# Side-chain changes in a nanobody directed at holo-[acyl-carrier-protein] synthase

The starting design is a 125-residue nanobody (VHH) that lays its CDR3 loop along a strand of holo-[acyl-carrier-protein] synthase from an Actinomycetes bacterium, with CDR2 alongside. All structures and binding effects described here are computed, and none has been measured.

Target sequence: MIIGVGVDLVDLSRFENSLEKNPGLLEKIFHTDERDAAPRTLAGRFAAKEALVKVFGDSKPMRWHDVRVSKDELGKPFIELFDGTAEYARSRGIKNLHLSISHDGNSAIAFLVAEDGA

Starting nanobody: QVQLVESGGGSVQAGGSLRLSCAASGQTLSRYVFGWFRQAPGKEREGVAALWWSDGRTYYADSVKGRFTVSLDNAKNTVYLQMNSLKPEDTALYYCAARKITGGSVILFVNYDYWGQGTQVTVSA

The two are predicted to dock like this:
Amino acid sequence: MIIGVGVDLVDLSRFENSLEKNPGLLEKIFHTDERDAAPRTLAGRFAAKEALVKVFGDSKPMRWHDVRVSKDELGKPFIELFDGTAEYARSRGIKNLHLSISHDGNSAIAFLVAEDGA
Amino acid sequence: QVQLVESGGGSVQAGGSLRLSCAASGQTLSRYVFGWFRQAPGKEREGVAALWWSDGRTYYADSVKGRFTVSLDNAKNTVYLQMNSLKPEDTALYYCAARKITGGSVILFVNYDYWGQGTQVTVSA
Repeated sequence: MIIGVGVDLVDLSRFENSLEKNPGLLEKIFHTDERDAAPRTLAGRFAAKEALVKVFGDSKPMRWHDVRVSKDELGKPFIELFDGTAEYARSRGIKNLHLSISHDGNSAIAFLVAEDGA
Repeated sequence: QVQLVESGGGSVQAGGSLRLSCAASGQTLSRYVFGWFRQAPGKEREGVAALWWSDGRTYYADSVKGRFTVSLDNAKNTVYLQMNSLKPEDTALYYCAARKITGGSVILFVNYDYWGQGTQVTVSA
């Protein structure tokens, strides 16, 4: 059963400008394992974390460094949850997350589906 | 399918050490995240350590970080939990569990498909 969905759209230029204006923002949002990536990739990962907030319906349970977005062996987006954010997802009955990220023009979009694995 | 058998539990005095073993059998074990869980009487089962079979990444709960070490012996298909500096609050039934990595996600200590029967660890003051 689907427990929730989330979508987030990110303006690439605005995102890149935010990172330049506030160097601490990169460290705030991204785990060390995520930071060595092109700005376009970072924007998609940011969109994925924002999409997770929309799955939860509340930003408070989501901690930026509890969420890591990377790619699997086929280059597909992969998401891992840790610590308090993982515990919250469990409390909601979430067993699986399905992530898709797309880029076109000056935009990145992330789509996230949460299910109970039934 | 995956089958898991724990061993190595027992009684030890506070400050002592034990090593638990989780013998795994099944196909494509590299597609799994392994976890050690524990359950004390009257408490919910909690995850204490995890190991990604494929690349050896590990993760530890704050309550055991620095005292417990998880490791893998690929030749024996065995995951170990080395428990040092044991405390009475570590007393619990310890389980090995495995979760297949599917769907493009892993939620730590969530949705484990295969479980061992558990091995008892008792730490006396």

Numbering is sequential along each chain rather than following an antibody scheme. In CDR3, Gly104, Val106 and Leu108 pair through their backbones with the target strand bearing Ile79 and Leu81. The binder's Ile107 rests among the target's Leu81, Ala86, Ala89, Ile94 and Leu97. From CDR2, Trp52 hydrogen-bonds to target Glu80, Arg57 forms a salt bridge with it, and Tyr59 meets target Phe82 and Asp83. Each candidate is made from, and compared with, the best design so far, called the incumbent.

## p.Ser105Asn

The change p.Ser105Asn is predicted to underperform the starting design by a wide margin. Ser105 in CDR3 lies against target Ile79 and Leu97 and hydrogen-bonds to the Leu97 backbone. The candidate cannot be placed reliably on the target, so its contacts are unknown. Asparagine is also polar, but may be too large for the space serine occupies.

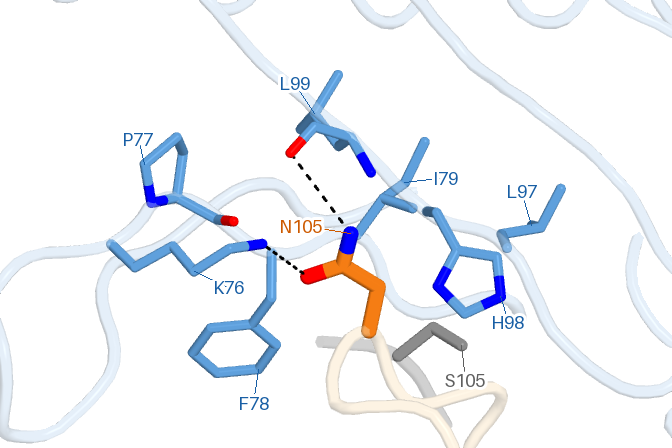
The p.Ser105Asn site near target Ile79 and Leu97, with the old side chain in gray, the new one in orange and target residues in blue. The close-ups each come from a single predicted structure, whose polar contacts are dashed; the text counts only contacts that most of the models share.

## p.Leu108Val

With p.Leu108Val, predicted binding is greatly weakened. Leu108 shares backbone hydrogen bonding with target Leu81 and leans on Phe82. Valine is shorter and branches nearer the backbone, which could disturb either interaction, but the modelled complex is too uncertain to tell.

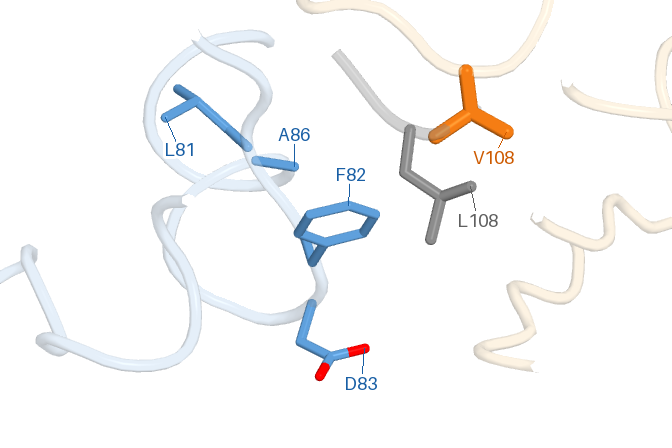
The p.Leu108Val change beside target Leu81 and Phe82.

## p.Leu108Pro

The p.Leu108Pro candidate has much higher predicted affinity than the incumbent and replaces it. Proline, which has no backbone NH to donate, gives up leucine's pairing with target Leu81 and its contact with Phe82, and rests on helical Ala86 instead.

The whole binder shifts. Its Trp52 reaches target Phe82, and its Asp55 forms a salt bridge with Arg68, though close to the like-charged Asp33. Binder Arg57 loses its salt bridge with Glu80, and Tyr59 loses Phe82 and its hydrogen bond to Asp83. Since valine fares poorly here, a smaller side chain is not enough. More plausibly, the proline ring holds CDR3 in a shape suited to the new position.

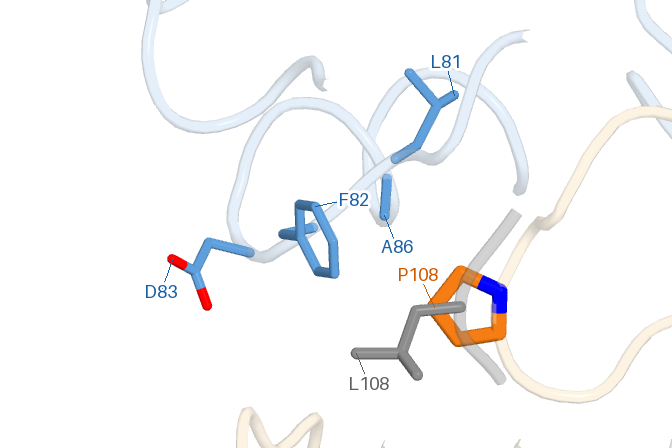
The p.Leu108Pro change with target Leu81, Phe82 and Ala86.

## p.Tyr59Thr

Carrying p.Tyr59Thr, the binder is predicted to outperform the incumbent, so this change is kept along with Pro108. In the shifted complex, Tyr59 of CDR2 extends over target Asp83, Ala86 and Glu87, hydrogen-bonding to Glu87 and Arg90. Threonine instead lies against Phe82 and hydrogen-bonds to both the backbone and side chain of Asp83.

In CDR3, Pro108 gains contact with target Leu81, Val110 with Arg90, and Asn111 with the Lys95 backbone, while Val106 leaves Phe78. A short hydroxyl-bearing side chain appears to suit the Phe82–Asp83 loop and may let CDR3 settle more closely.

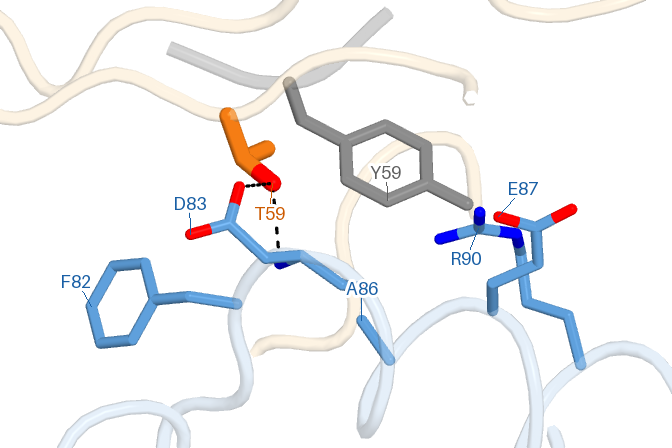
The p.Tyr59Thr change among target Phe82, Asp83, Glu87 and Arg90.

## p.Val106Leu

Applied to the incumbent, p.Val106Leu is expected to disfavor binding. Leucine retains valine's backbone pairing with target Ile79 and Leu81 and its contact with Glu80. The differences lie elsewhere: binder Asn111 loses its hydrogen bonds to Lys95 and Asn96, while Arg57 gains a salt bridge with Asp33 and the Tyr60 backbone bonds to Asp83. The larger side chain may unsettle the far end of CDR3.

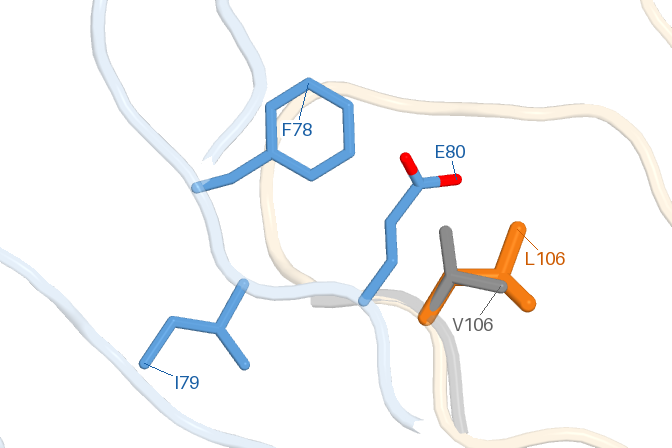
The p.Val106Leu change beside target Phe78, Ile79 and Glu80.

## p.Phe109Pro

The change p.Phe109Pro falls far short of the incumbent in predicted binding. Phe109 lies against Arg90 of the target helix, and with proline no dependable binding position emerges. Losing the aromatic surface could be responsible, as could the constraint of consecutive prolines in CDR3.

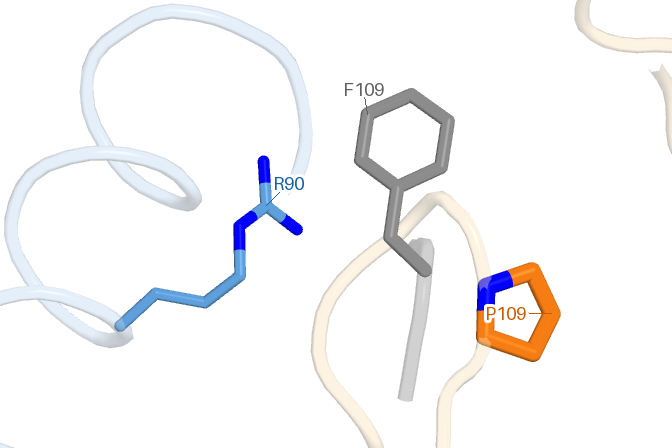
The p.Phe109Pro change next to target Arg90.

## p.Ser105Tyr

For p.Ser105Tyr, computed binding is much weaker. In the incumbent, Ser105 still touches target Leu97 and hydrogen-bonds to its backbone. Tyrosine keeps a hydroxyl but carries it beyond a large ring, and the candidate's placement is uncertain. Taken with the asparagine result, this suggests little room for anything larger than serine.

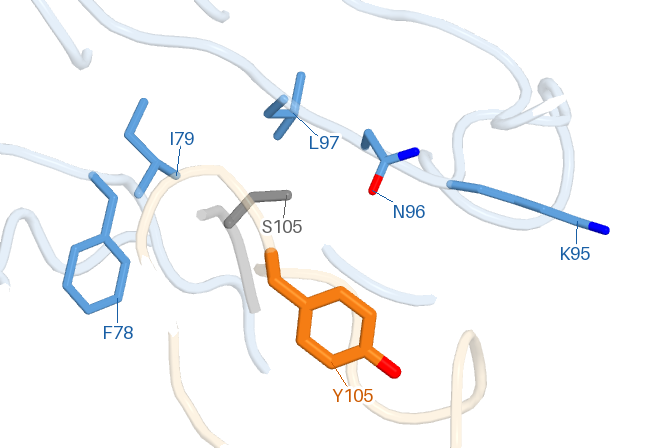
The p.Ser105Tyr change near target Phe78, Ile79 and Leu97.

## p.Arg57Asn

Predicted affinity drops sharply with p.Arg57Asn. Arg57 of CDR2 now hydrogen-bonds to the backbone of target His65 and lies along Phe82, despite the nearby positive charge of Arg68. Asparagine would remove that repulsion but probably lacks the reach for these contacts. The modelled complex is not reliable enough to confirm this.

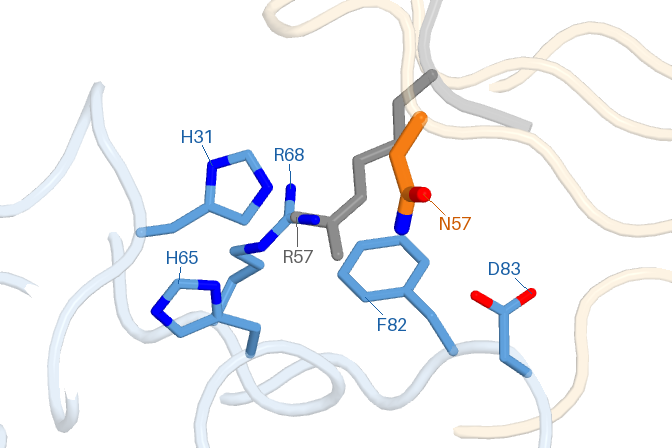
The p.Arg57Asn change with target His65, Arg68 and Phe82.

## p.Val110Ser

The candidate bearing p.Val110Ser is predicted to bind far less well than the incumbent. Val110 rests against target Arg90 and Lys95, whose long side chains offer nonpolar surface beneath their charged tips. Serine keeps no consistent contact, and the binder shifts.

Binder Lys100 gains a salt bridge with Glu73, Gly104 pairs with the Leu97 backbone, and Val106 touches Leu81. However, Arg31 of CDR1 loses its salt bridge with Glu73, and Thr59 its bonds to Asp83. Valine's compact nonpolar shape seems to help hold the binder in place.

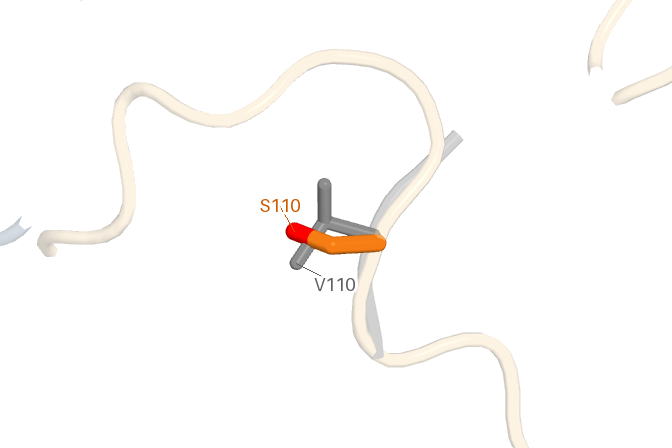
The p.Val110Ser change, with the old binder laid onto the new pose and no target residue close enough to be drawn.

## p.Val110Tyr

In the prediction, p.Val110Tyr strongly disfavors binding. Tyrosine meets the same target residues as valine, Arg90 and Lys95, but binder Ile107 loses Arg90 and Asn111 loses its hydrogen bond to the Lys95 backbone. The ring may push its neighbors away. With serine also faring poorly, the position appears to need an intermediate size.

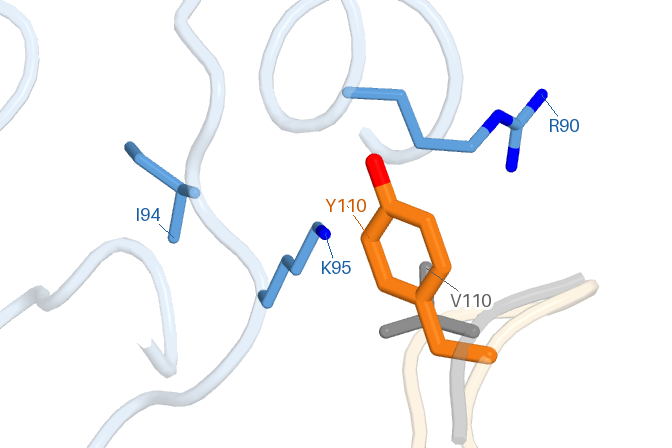
The p.Val110Tyr change beside target Arg90, Ile94 and Lys95.

## p.Gly104Trp

The change p.Gly104Trp leaves predicted binding well below the incumbent's. Gly104 now only grazes target Phe78, whereas tryptophan lies against His98. The added contact does not explain the loss. One possibility is that this part of CDR3 needs a backbone shape that a bulky residue adopts poorly.

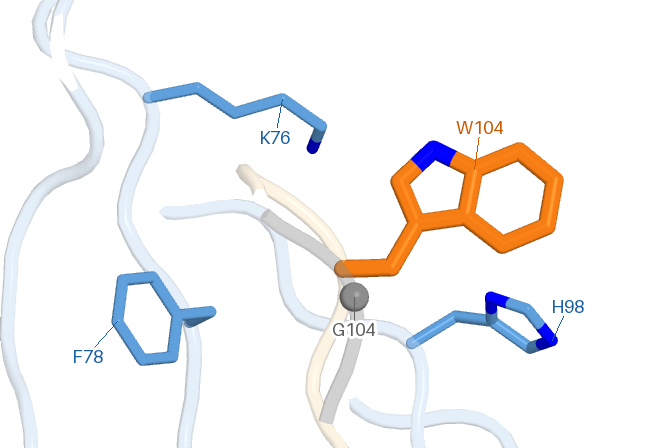
The p.Gly104Trp change among target Lys76, Phe78 and His98.

## p.Val106Ile

Modelled binding is weakened by p.Val106Ile. Isoleucine preserves the backbone pairing with target Ile79 and Leu81 and the contact with Glu80, and adds Phe78, so the contacts give no clear cause. Leucine and isoleucine are each one carbon larger than valine, which suggests that extra bulk is unhelpful here.

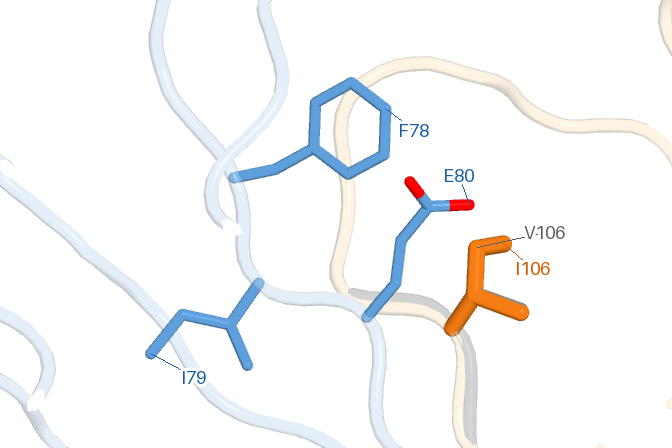
The p.Val106Ile change with target Phe78, Ile79 and Glu80.

## p.Arg57Gln

With p.Arg57Gln, expected affinity decreases greatly. Glutamine is longer than asparagine, yet this candidate also lacks a trustworthy placement. Neither neutral amide substitutes for arginine, whose length or charged tip may be needed to lie along target Phe82 and reach the His65 backbone.

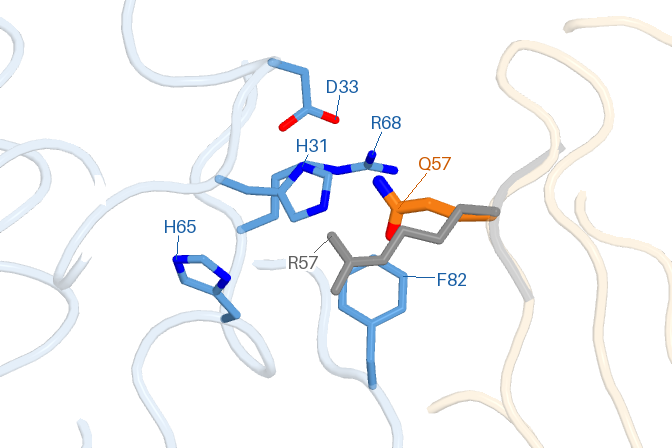
The p.Arg57Gln candidate laid onto the earlier design's pose, near target His65, Arg68 and Phe82.

## p.Gly104Val

Carrying p.Gly104Val, the binder is predicted to underperform the incumbent by a large margin. It adopts a different pose: where glycine brushes target Phe78, valine sits among Ala86, Ala89, Arg90, Ile94 and Lys95. Binder Ile107 occupies part of this patch in the incumbent, so the branched side chain may disrupt the loop's usual alignment.

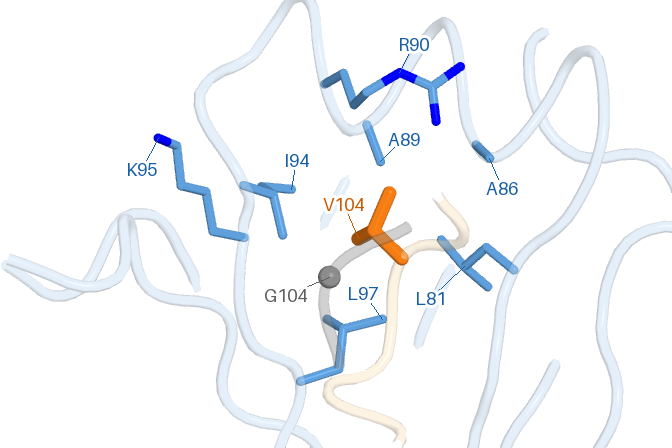
The p.Gly104Val change near target Ala86, Ala89, Arg90, Ile94 and Lys95, with the old binder laid onto the new pose.

## p.Gly104Asn

Applied to the incumbent, p.Gly104Asn is predicted to be roughly binding-neutral and is not carried forward. Asparagine extends glycine's faint contact with target Phe78 to Ile79, Leu97 and His98, while binder Arg31 loses its salt bridge with Glu73. Asparagine adopts glycine-like backbone angles more readily than valine or tryptophan, which may explain why it is tolerated.

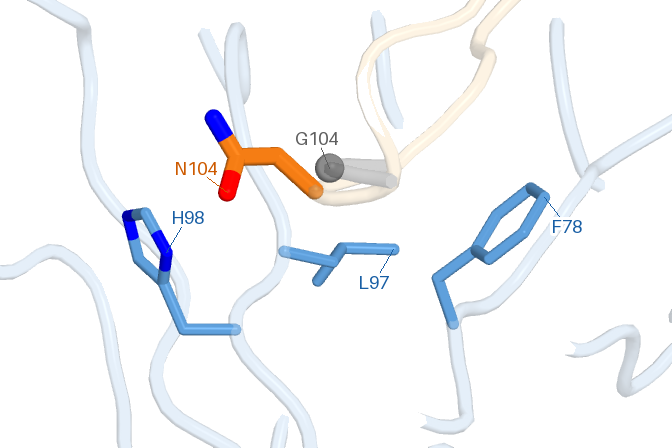
The p.Gly104Asn change beside target Phe78, Leu97 and His98.

## The final design and what the target favors

The best design overall is p.Tyr59Thr/p.Leu108Pro. It is predicted to bind far better than the starting design, and its interface is modelled with confidence.

Final nanobody: QVQLVESGGGSVQAGGSLRLSCAASGQTLSRYVFGWFRQAPGKEREGVAALWWSDGRTTYADSVKGRFTVSLDNAKNTVYLQMNSLKPEDTALYYCAARKITGGSVIPFVNYDYWGQGTQVTVSA

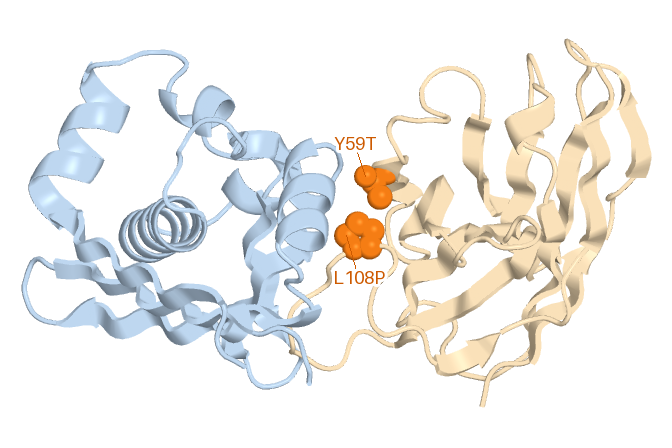
The final complex, with the target in pale blue, the binder in pale orange and the side chains that differ from the start as orange spheres.

The predictions favor a CDR3 that pairs with the target strand at Ile79 and Leu81 through Val106, then meets Leu81 and Ala86 with a rigid proline at 108. Serine suits position 105, against the target's Leu97 backbone, as does compact, nonpolar valine at 110, against Arg90 and Lys95. Binder Ile107, Phe109 and Asn111 extend this surface, although of these only Phe109 is probed by a change. In CDR2, the predictions favor a short hydroxyl side chain at 59 for target Asp83 and a long arginine at 57 for Phe82 and the His65 backbone.

They argue against enlarging binder positions 105, 106 or 110, and against serine at 110, valine at 108, proline at 109 or neutral amides at 57. Position 104 accepts glycine or asparagine, but not the hydrophobic residues tried. Across these candidates, the fit of the loop appears to matter more than added contact.